# Shaping a minibinder against FixJ

A binder to this site on the bacterial transcriptional regulator FixJ faces a mixed chemical problem: exposed hydrophobic side chains lie among acidic and basic ones, and covering the former risks cutting the latter off from water.

Target sequence: MNNKQTVYIIDDDEGIRDGLSMLFESIGQQSQSFKSGNAFLDAYNEKMTGCLVLDIRMPKMSGLEVQRKLKQLNCTMPIIFITGHGDIPMAVEAMRLGAIDFIRKPFNEQVLLDRINEALVLDEKQHATKSNEHKEKSKVDSLSTREREVFERVTDGSMNKVIAADLGISERTVEVHRSHVMEKLEARTLAQLVRIKIMYEQLA

Starting binder: PTPSEELNLRLAILQAKFRSGEIDEEQVFDQLAEIFRWALRNGISGEDFALRFAAHLPERAAEEAARRAR

Predicted structure:
């Protein structure tokens, strides 16, 4: 079953929160609003899916600080910033930190909905990628010490003869470890092993 | 042209419009948002976008920082 996505609204203005909540309800889109960045961060967990509609200027904790903290938490949910003031340096900083859009208030509701739809598509794609990477990392972490040593050398292009000499074991033992590596990583080709190695190194 | 070359062109045009007075600060904001959206759809990261923005409109970034400090 597909995960339901939520639009998270973080704005200290009650009128904005209420207006957006009513808009999303009218189209059947699940949403949840928060009056501050701290309130959202207190509720955040890694299983949340969807996107954020985030005000840049809020008392105590700015939208940029919320964005920075979410990045530290490895949150992949796309962020659409809204602002009551044109502030180009803040908007560019938001872009640098990974926001997917920034919009001045007052905004056209259909334009916002279109961007939210794009954000939700992106969220689903990023969530699937992150889930797959986690599964593959777990498989690599499950390799024994010897299997790991063989995996590293096979993916570096070493022949079994060289691996055997390097590890002080027989070529037959290398073949056994190689077979177990292929099985544990659910790989059928060397190319698949190399892809897993590259992805694993990028996660380290 | 590459997406990066096209981005540089779009930012240069935006700068020229602003310096000539053809557009005001709010129009710069709106047009910058449009360029950013285009850039993301064409595979340009937010980091690359921000770097290229700074190369084309550095005085504006400095002016906004000074204004906020007041």

Every structure and binding outcome here is computed by a predictive model rather than measured. The binder has 70 residues, so higher numbers always belong to the target. Each design is compared with its parent, the best design so far.

## Design 1

Binder Phe36, in helix 2, lies against target Met95 and residues Ala99 through Phe102. Ala61 and Arg67 make no steady contact. Would F36M/A61F/R67S give a stronger or weaker binder?

Prediction: Weaker, so the parent stays. Phe61 reaches Ile88, but Met36 loses Ala99 and Ile100. A flexible chain probably covers this patch less well than a ring, though no change is isolated.

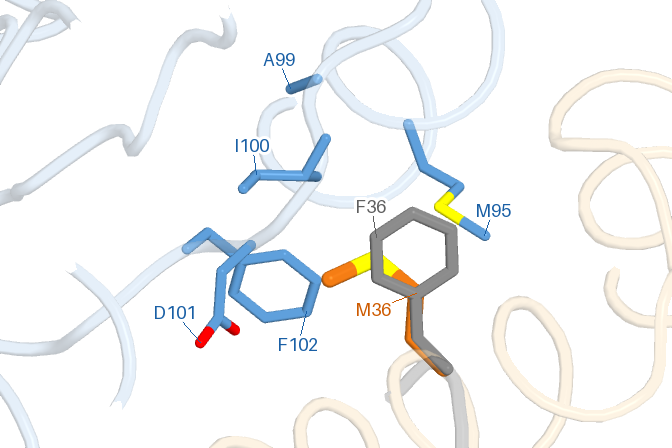
F36M beside target Met95 and Ala99 through Phe102, with the old side chain gray, the new one orange and target residues blue. In every panel, a dashed line is a polar contact in that particular model; the text goes by what most predictions agree on, which may be fewer bonds.

## Design 2

Binder Ala33, in helix 2, rests on target Phe102. Is A33V worth synthesizing for tighter binding?

Prediction: Yes, a large gain is expected, and this becomes the parent. Val33 keeps that contact, and binder Arg37 gains a hydrogen bond to the Phe102 backbone, although a few neighboring contacts lapse. Valine's extra methyl groups probably fill space beside the ring.

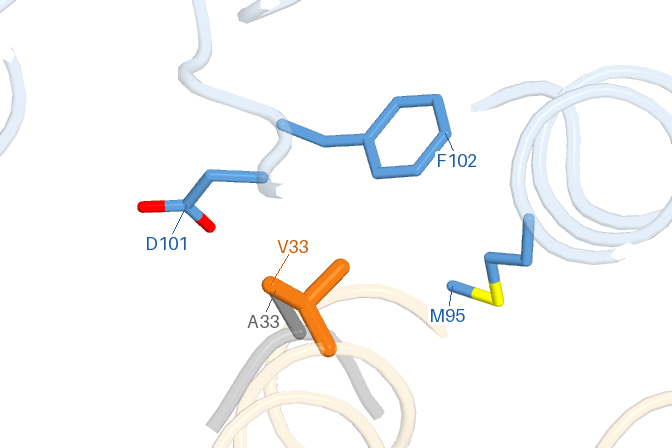
A33V with target Met95, Asp101 and Phe102.

## Design 3

Binder Glu26 touches Arg104, Glu47 touches Arg96, and loop residue Arg60 grazes Ile88. Is E26R/E47L/R60Y an upgrade or a downgrade?

Prediction: Neither, and the parent stays. Tyr60 settles against Ile88 and Pro89, Leu47 still meets Arg96, and Arg26 puts positive charge near Arg104. Added packing may offset repulsion.

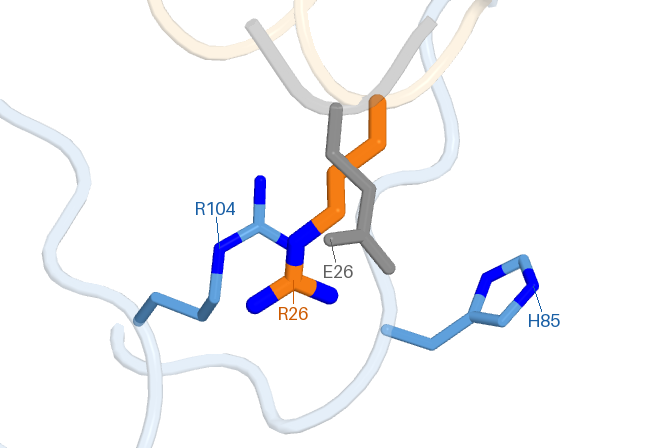
E26R with target His85 and Arg104.

## Design 4

In the binder's loop, Arg60 brushes Ile88 and Ala61 has no steady partner. Is binding enhanced by R60V/A61I?

Prediction: Yes, modelled binding improves, and both changes carry forward. Val60 sits against Ile88, while Ile61 skims Pro89 and Val92. Binder Leu32 and Phe36 also gain contact with Met95 and Phe102, respectively. A nonpolar loop plausibly suits this hydrophobic surface, but neither change can be credited alone.

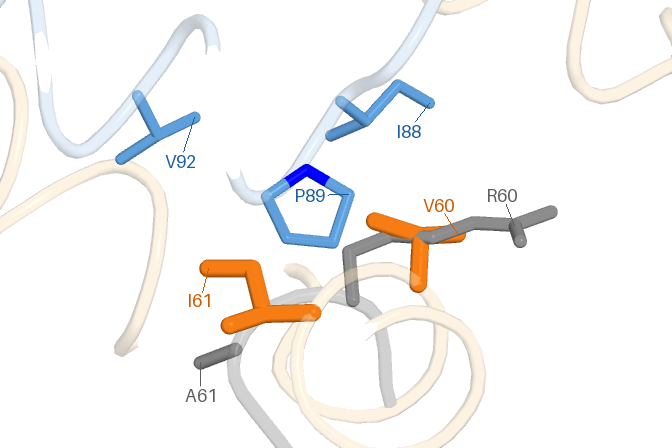
R60V/A61I with target Ile88, Pro89 and Val92.

## Design 5

Binder Glu47, in helix 3, leans on Arg96. Would E47Y make binding stronger or weaker?

Prediction: Neither; computed binding is comparable, and the parent stays. Tyr47 also leans on Arg96, suggesting that this contact does not need a negative charge.

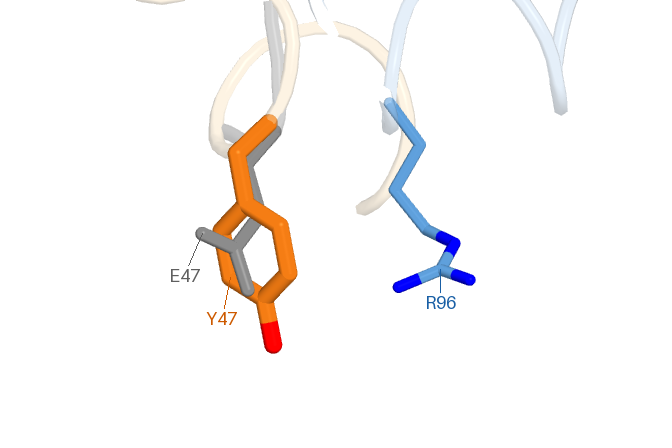
E47Y with target Arg96.

## Design 6

Binder Arg37, in helix 2, forms a salt bridge with Asp101 and a hydrogen bond to the Phe102 backbone, close to positively charged Arg115. Is R37N worth making for tighter binding?

Prediction: No, it is expected to bind worse and is dropped. Asn37 hydrogen-bonds to Asp101 but loses the salt bridge and backbone bond. Arginine's reach and charge apparently outweigh any repulsion from Arg115.

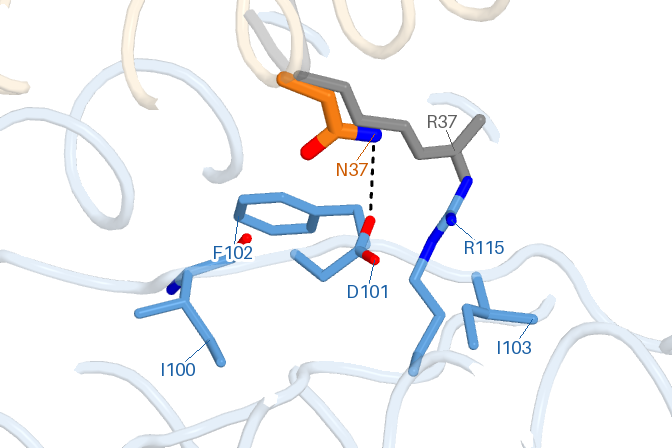
R37N with target Ile100 through Ile103 and Arg115.

## Design 7

Binder Leu32 contacts Met95, Val33 contacts Phe102, and Glu47 contacts Arg96. Is L32Y/V33R/E47R an upgrade or a downgrade?

Prediction: A steep downgrade, so the parent stays. The binder cannot be placed reliably, leaving its contacts unknown. A long, charged side chain at position 33 may disrupt hydrophobic packing, but the other changes could contribute.

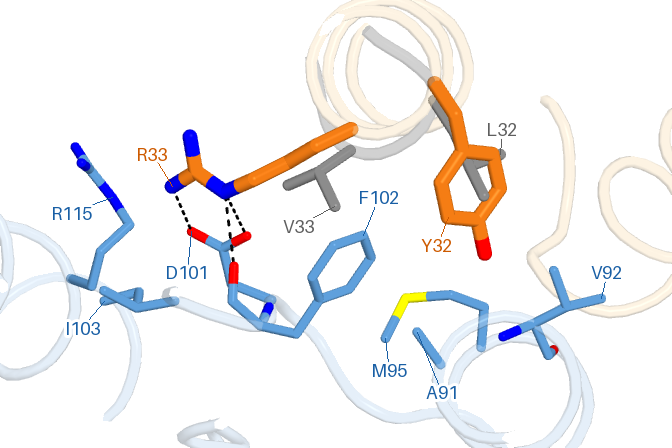
L32Y/V33R with target residues including Val92, Met95 and Phe102.

## Design 8

Binder Leu32 touches Met95; in the loop, Ile61 skims Pro89 and Val92, and Ala62 has no steady contact. Does L32M/I61A/A62G enhance binding?

Prediction: Yes, predicted binding improves, making this the parent. Met32 spans Ile88 and Met95, while Ala61 and Gly62 lightly touch the surface around Pro89. Binder Arg68 gains a salt bridge to Glu93 and contact with Arg96. Flexible methionine and a slimmer loop may together let the binder settle better.

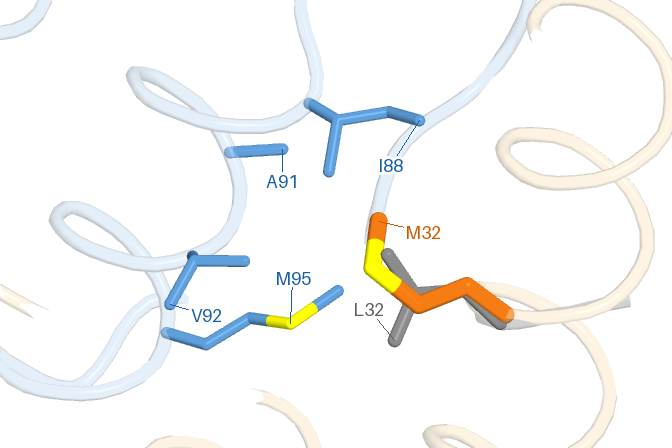
L32M with target Ile88, Ala91, Val92 and Met95.

## Design 9

Binder Phe29, in helix 2, nestles among Gly86, Asp87, Ile88, Ala91 and Arg104. Glu34 and Ala66 lack steady contacts. Would F29Y/E34D/A66V be a stronger or weaker binder?

Prediction: Neither, and the parent stays. Tyr29 keeps the same neighbors, while Asp34 and Val66 remain unengaged. Binder Glu26 loses its backbone hydrogen bond with Arg104, and Arg41 its salt bridge to Glu118, apparently at little cost.

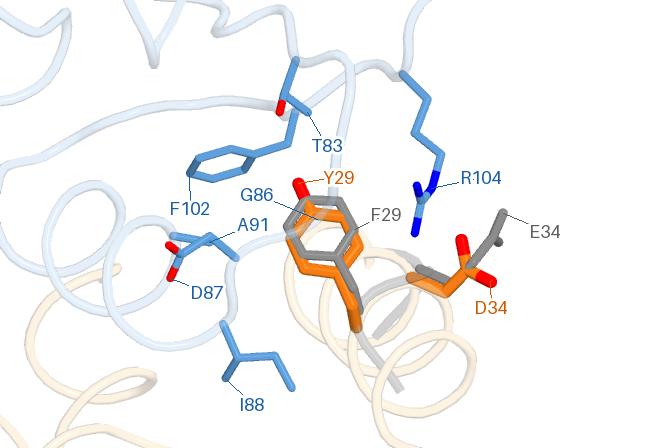
F29Y/E34D with target residues including Ile88, Ala91 and Arg104.

## Design 10

Binder Phe29 covers the patch around Ile88, Phe36 spans Met95, Ala99, Ile100 and Phe102, and Glu47 meets Arg96. Is F29A/F36M/E47Y worth synthesizing?

Prediction: No, it is predicted to bind far worse and is discarded. Ala29 retains only Ile88 and Met36 only Met95, while Tyr47 stays on Arg96. Since E47Y alone is neutral in design 5, losing the two phenylalanine rings is the likely cause.

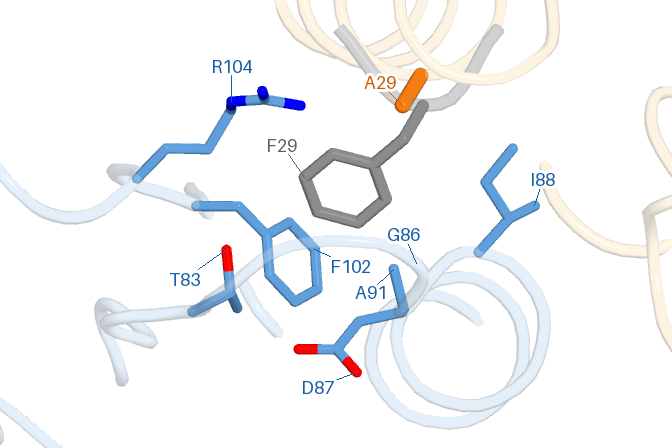
F29A with target residues including Gly86, Asp87, Ile88 and Arg104.

## Design 11

In binder helix 2, Glu25 grazes Ile88 and Leu40 rests on Ile100. Is E25R/L40R an upgrade or a downgrade?

Prediction: A sideways move, which is not kept. Both arginines preserve those contacts, though the bridge from binder Arg41 to Glu118 disappears. Arginine's hydrocarbon stem may stand in for leucine.

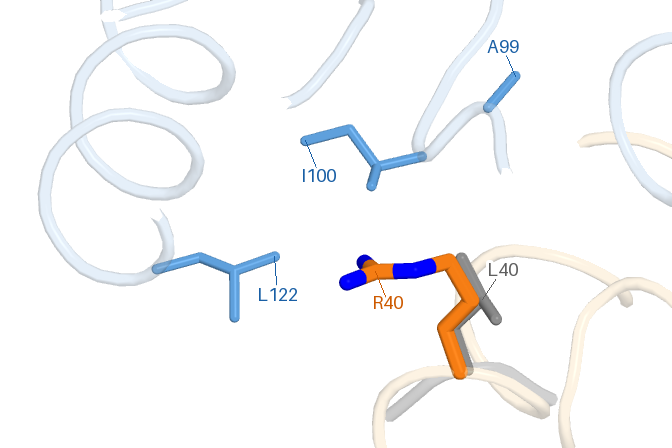
L40R with target Ala99, Ile100 and Leu122.

## Design 12

Binder Phe29 sits against Gly86, Asp87, Ile88, Ala91 and Arg104. Is binding enhanced by F29Y alone?

Prediction: No, modelled binding is essentially unaltered, and the parent stays. Tyr29 keeps all these partners, although a few contacts elsewhere lapse. The ring seems to matter, with no net benefit from the hydroxyl.

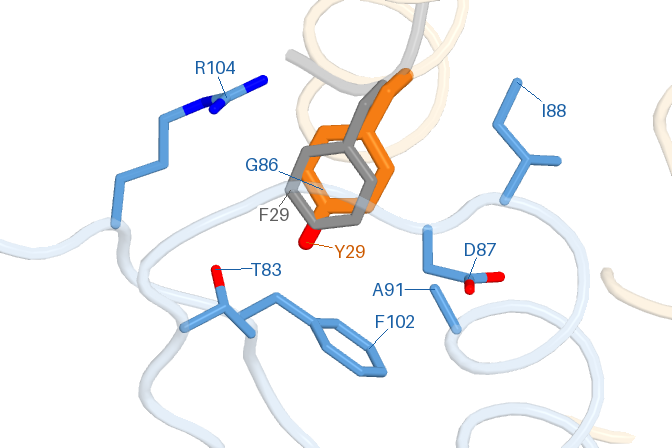
F29Y with target residues including Asp87, Ile88, Ala91 and Arg104.

## Design 13

Binder Glu47 and Arg68 both touch Arg96, and Arg68, in helix 4, also pairs with Glu93. Would E47K/R68K strengthen or weaken binding?

Prediction: Neither, so the parent remains. Lys47 only brushes Met95 and Arg96, and Lys68 has no steady contact. The lost salt bridge may be worth little because it comes with repulsion from Arg96.

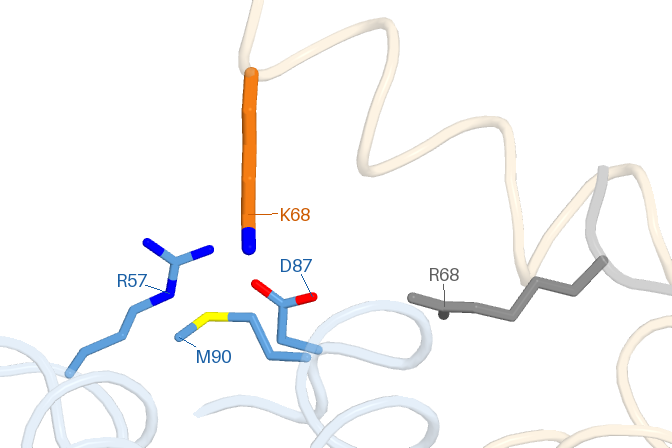
R68K, with the old binder laid onto the new pose, and target Arg57, Asp87 and Met90.

## Design 14

Binder Phe29 lies between the Gly86–Ala91 stretch and Arg104, while Val33 meets Phe102. Is F29N/V33G worth making for tighter binding?

Prediction: No, computed binding is far worse, and the parent stays. Asn29 reaches only Ile88, Gly33 scarcely meets Phe102, and binder Arg37 loses its backbone bond to Phe102. Lost hydrophobic bulk is the probable cause, and glycine may also loosen the helix.

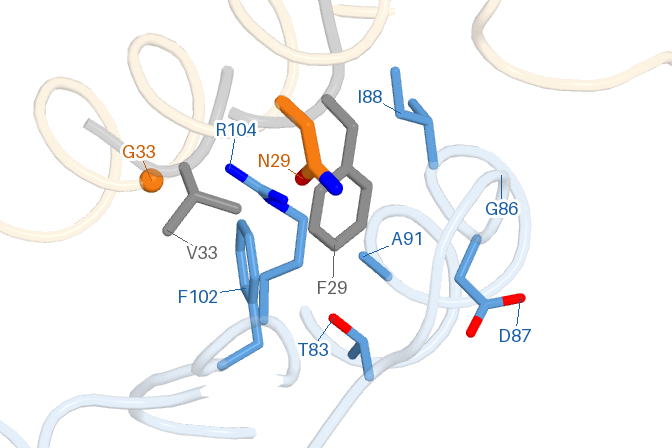
F29N/V33G with target residues including Ile88, Phe102 and Arg104.

## Design 15

Binder Glu26 has a hydrogen bond to His85, plus a salt bridge and backbone hydrogen bond with Arg104. Arg68 meets Glu93 and Arg96. Is E26D/R68L an upgrade or a downgrade?

Prediction: Neither, and it is not kept. Asp26 retains both Arg104 links but loses His85, while Leu68 disengages. The lost contacts appear dispensable.

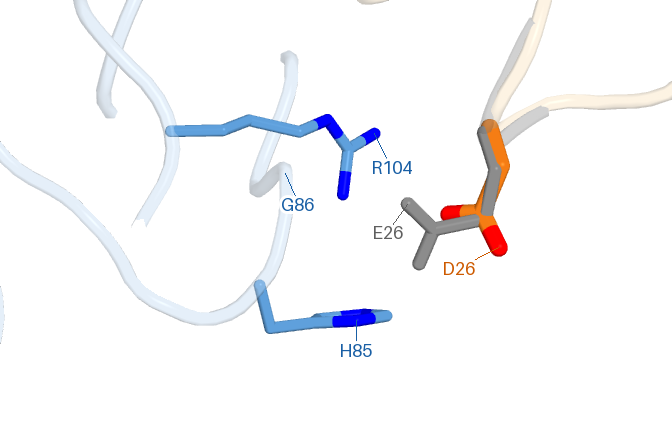
E26D with target His85, Gly86 and Arg104.

## Design 16

Binder Arg37 pairs with Asp101 and bonds to the Phe102 backbone, while Arg41 pairs with Glu118. Both lie near Arg115. Does R37Y/R41D enhance binding?

Prediction: No, predicted binding falls sharply, and the parent stays. Tyr37 hydrogen-bonds to Asp101, Arg115 and the Phe102 backbone, but Asp41 makes no steady contact and both salt bridges vanish. Neutral hydrogen bonds apparently cannot replace the charge pairing, and Asp41 may repel Glu118.

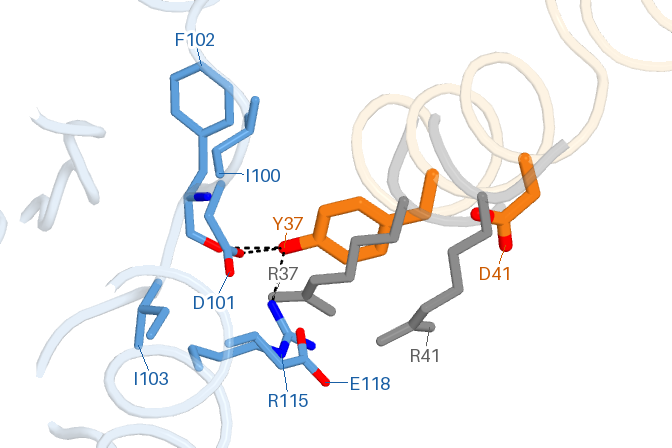
R37Y/R41D with target residues including Asp101, Phe102, Arg115 and Glu118.

## Design 17

Binder Glu26 bonds with His85 and Arg104. Would E26T give a stronger or weaker binder?

Prediction: Neither; expected binding is comparable, and the parent stays. Thr26 only grazes Arg104, suggesting that glutamate's bonds roughly repay the cost of shedding its water.

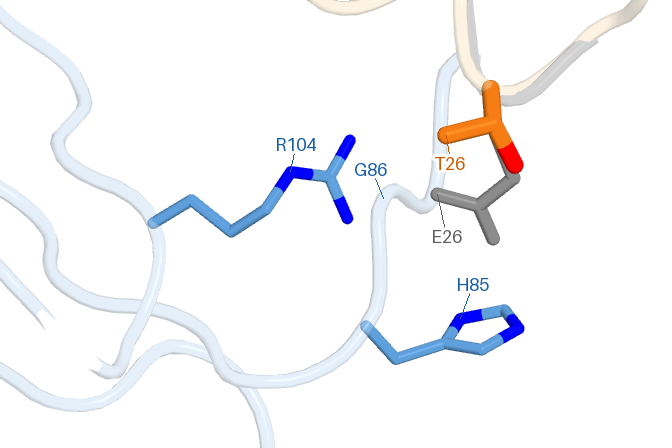
E26T with target His85, Gly86 and Arg104.

## What this target wants

The best overall is design 8, which differs from the start by L32M/A33V/R60V/A62G. It is predicted to bind far better, with a confidently modelled interface.

Final binder: PTPSEELNLRLAILQAKFRSGEIDEEQVFDQMVEIFRWALRNGISGEDFALRFAAHLPEVAGEEAARRAR

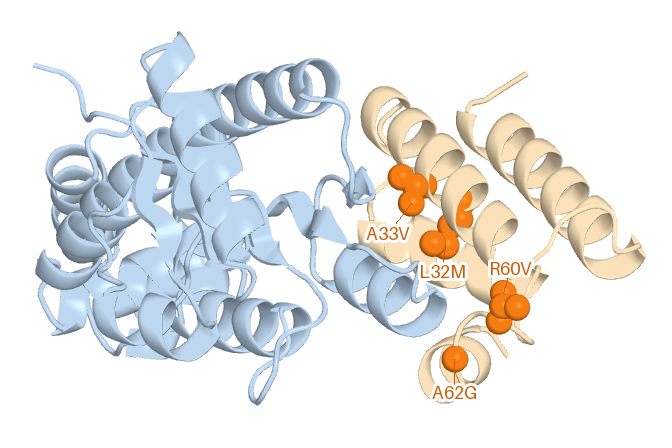
The final complex, with the target pale blue, the binder pale orange and side chains that differ from the start as orange spheres.

The predictions favor a hydrophobic face on binder helix 2: phenylalanine or tyrosine at 29 beside Ile88, valine at 33 against Phe102, and probably phenylalanine at 36 across Met95 and Ile100. Arginine at 37 adds a long, positive partner for Asp101. Met32 and a compact, uncharged loop containing Val60 are also favored, though only as parts of combined changes.

Binder positions 25, 26, 40, 47 and 68 tolerate substitutions, even some that break salt bridges. The predictions argue against stripping bulk from the hydrophobic face, crowding it with large or charged side chains at 32 and 33, or removing the positive charge opposite Asp101.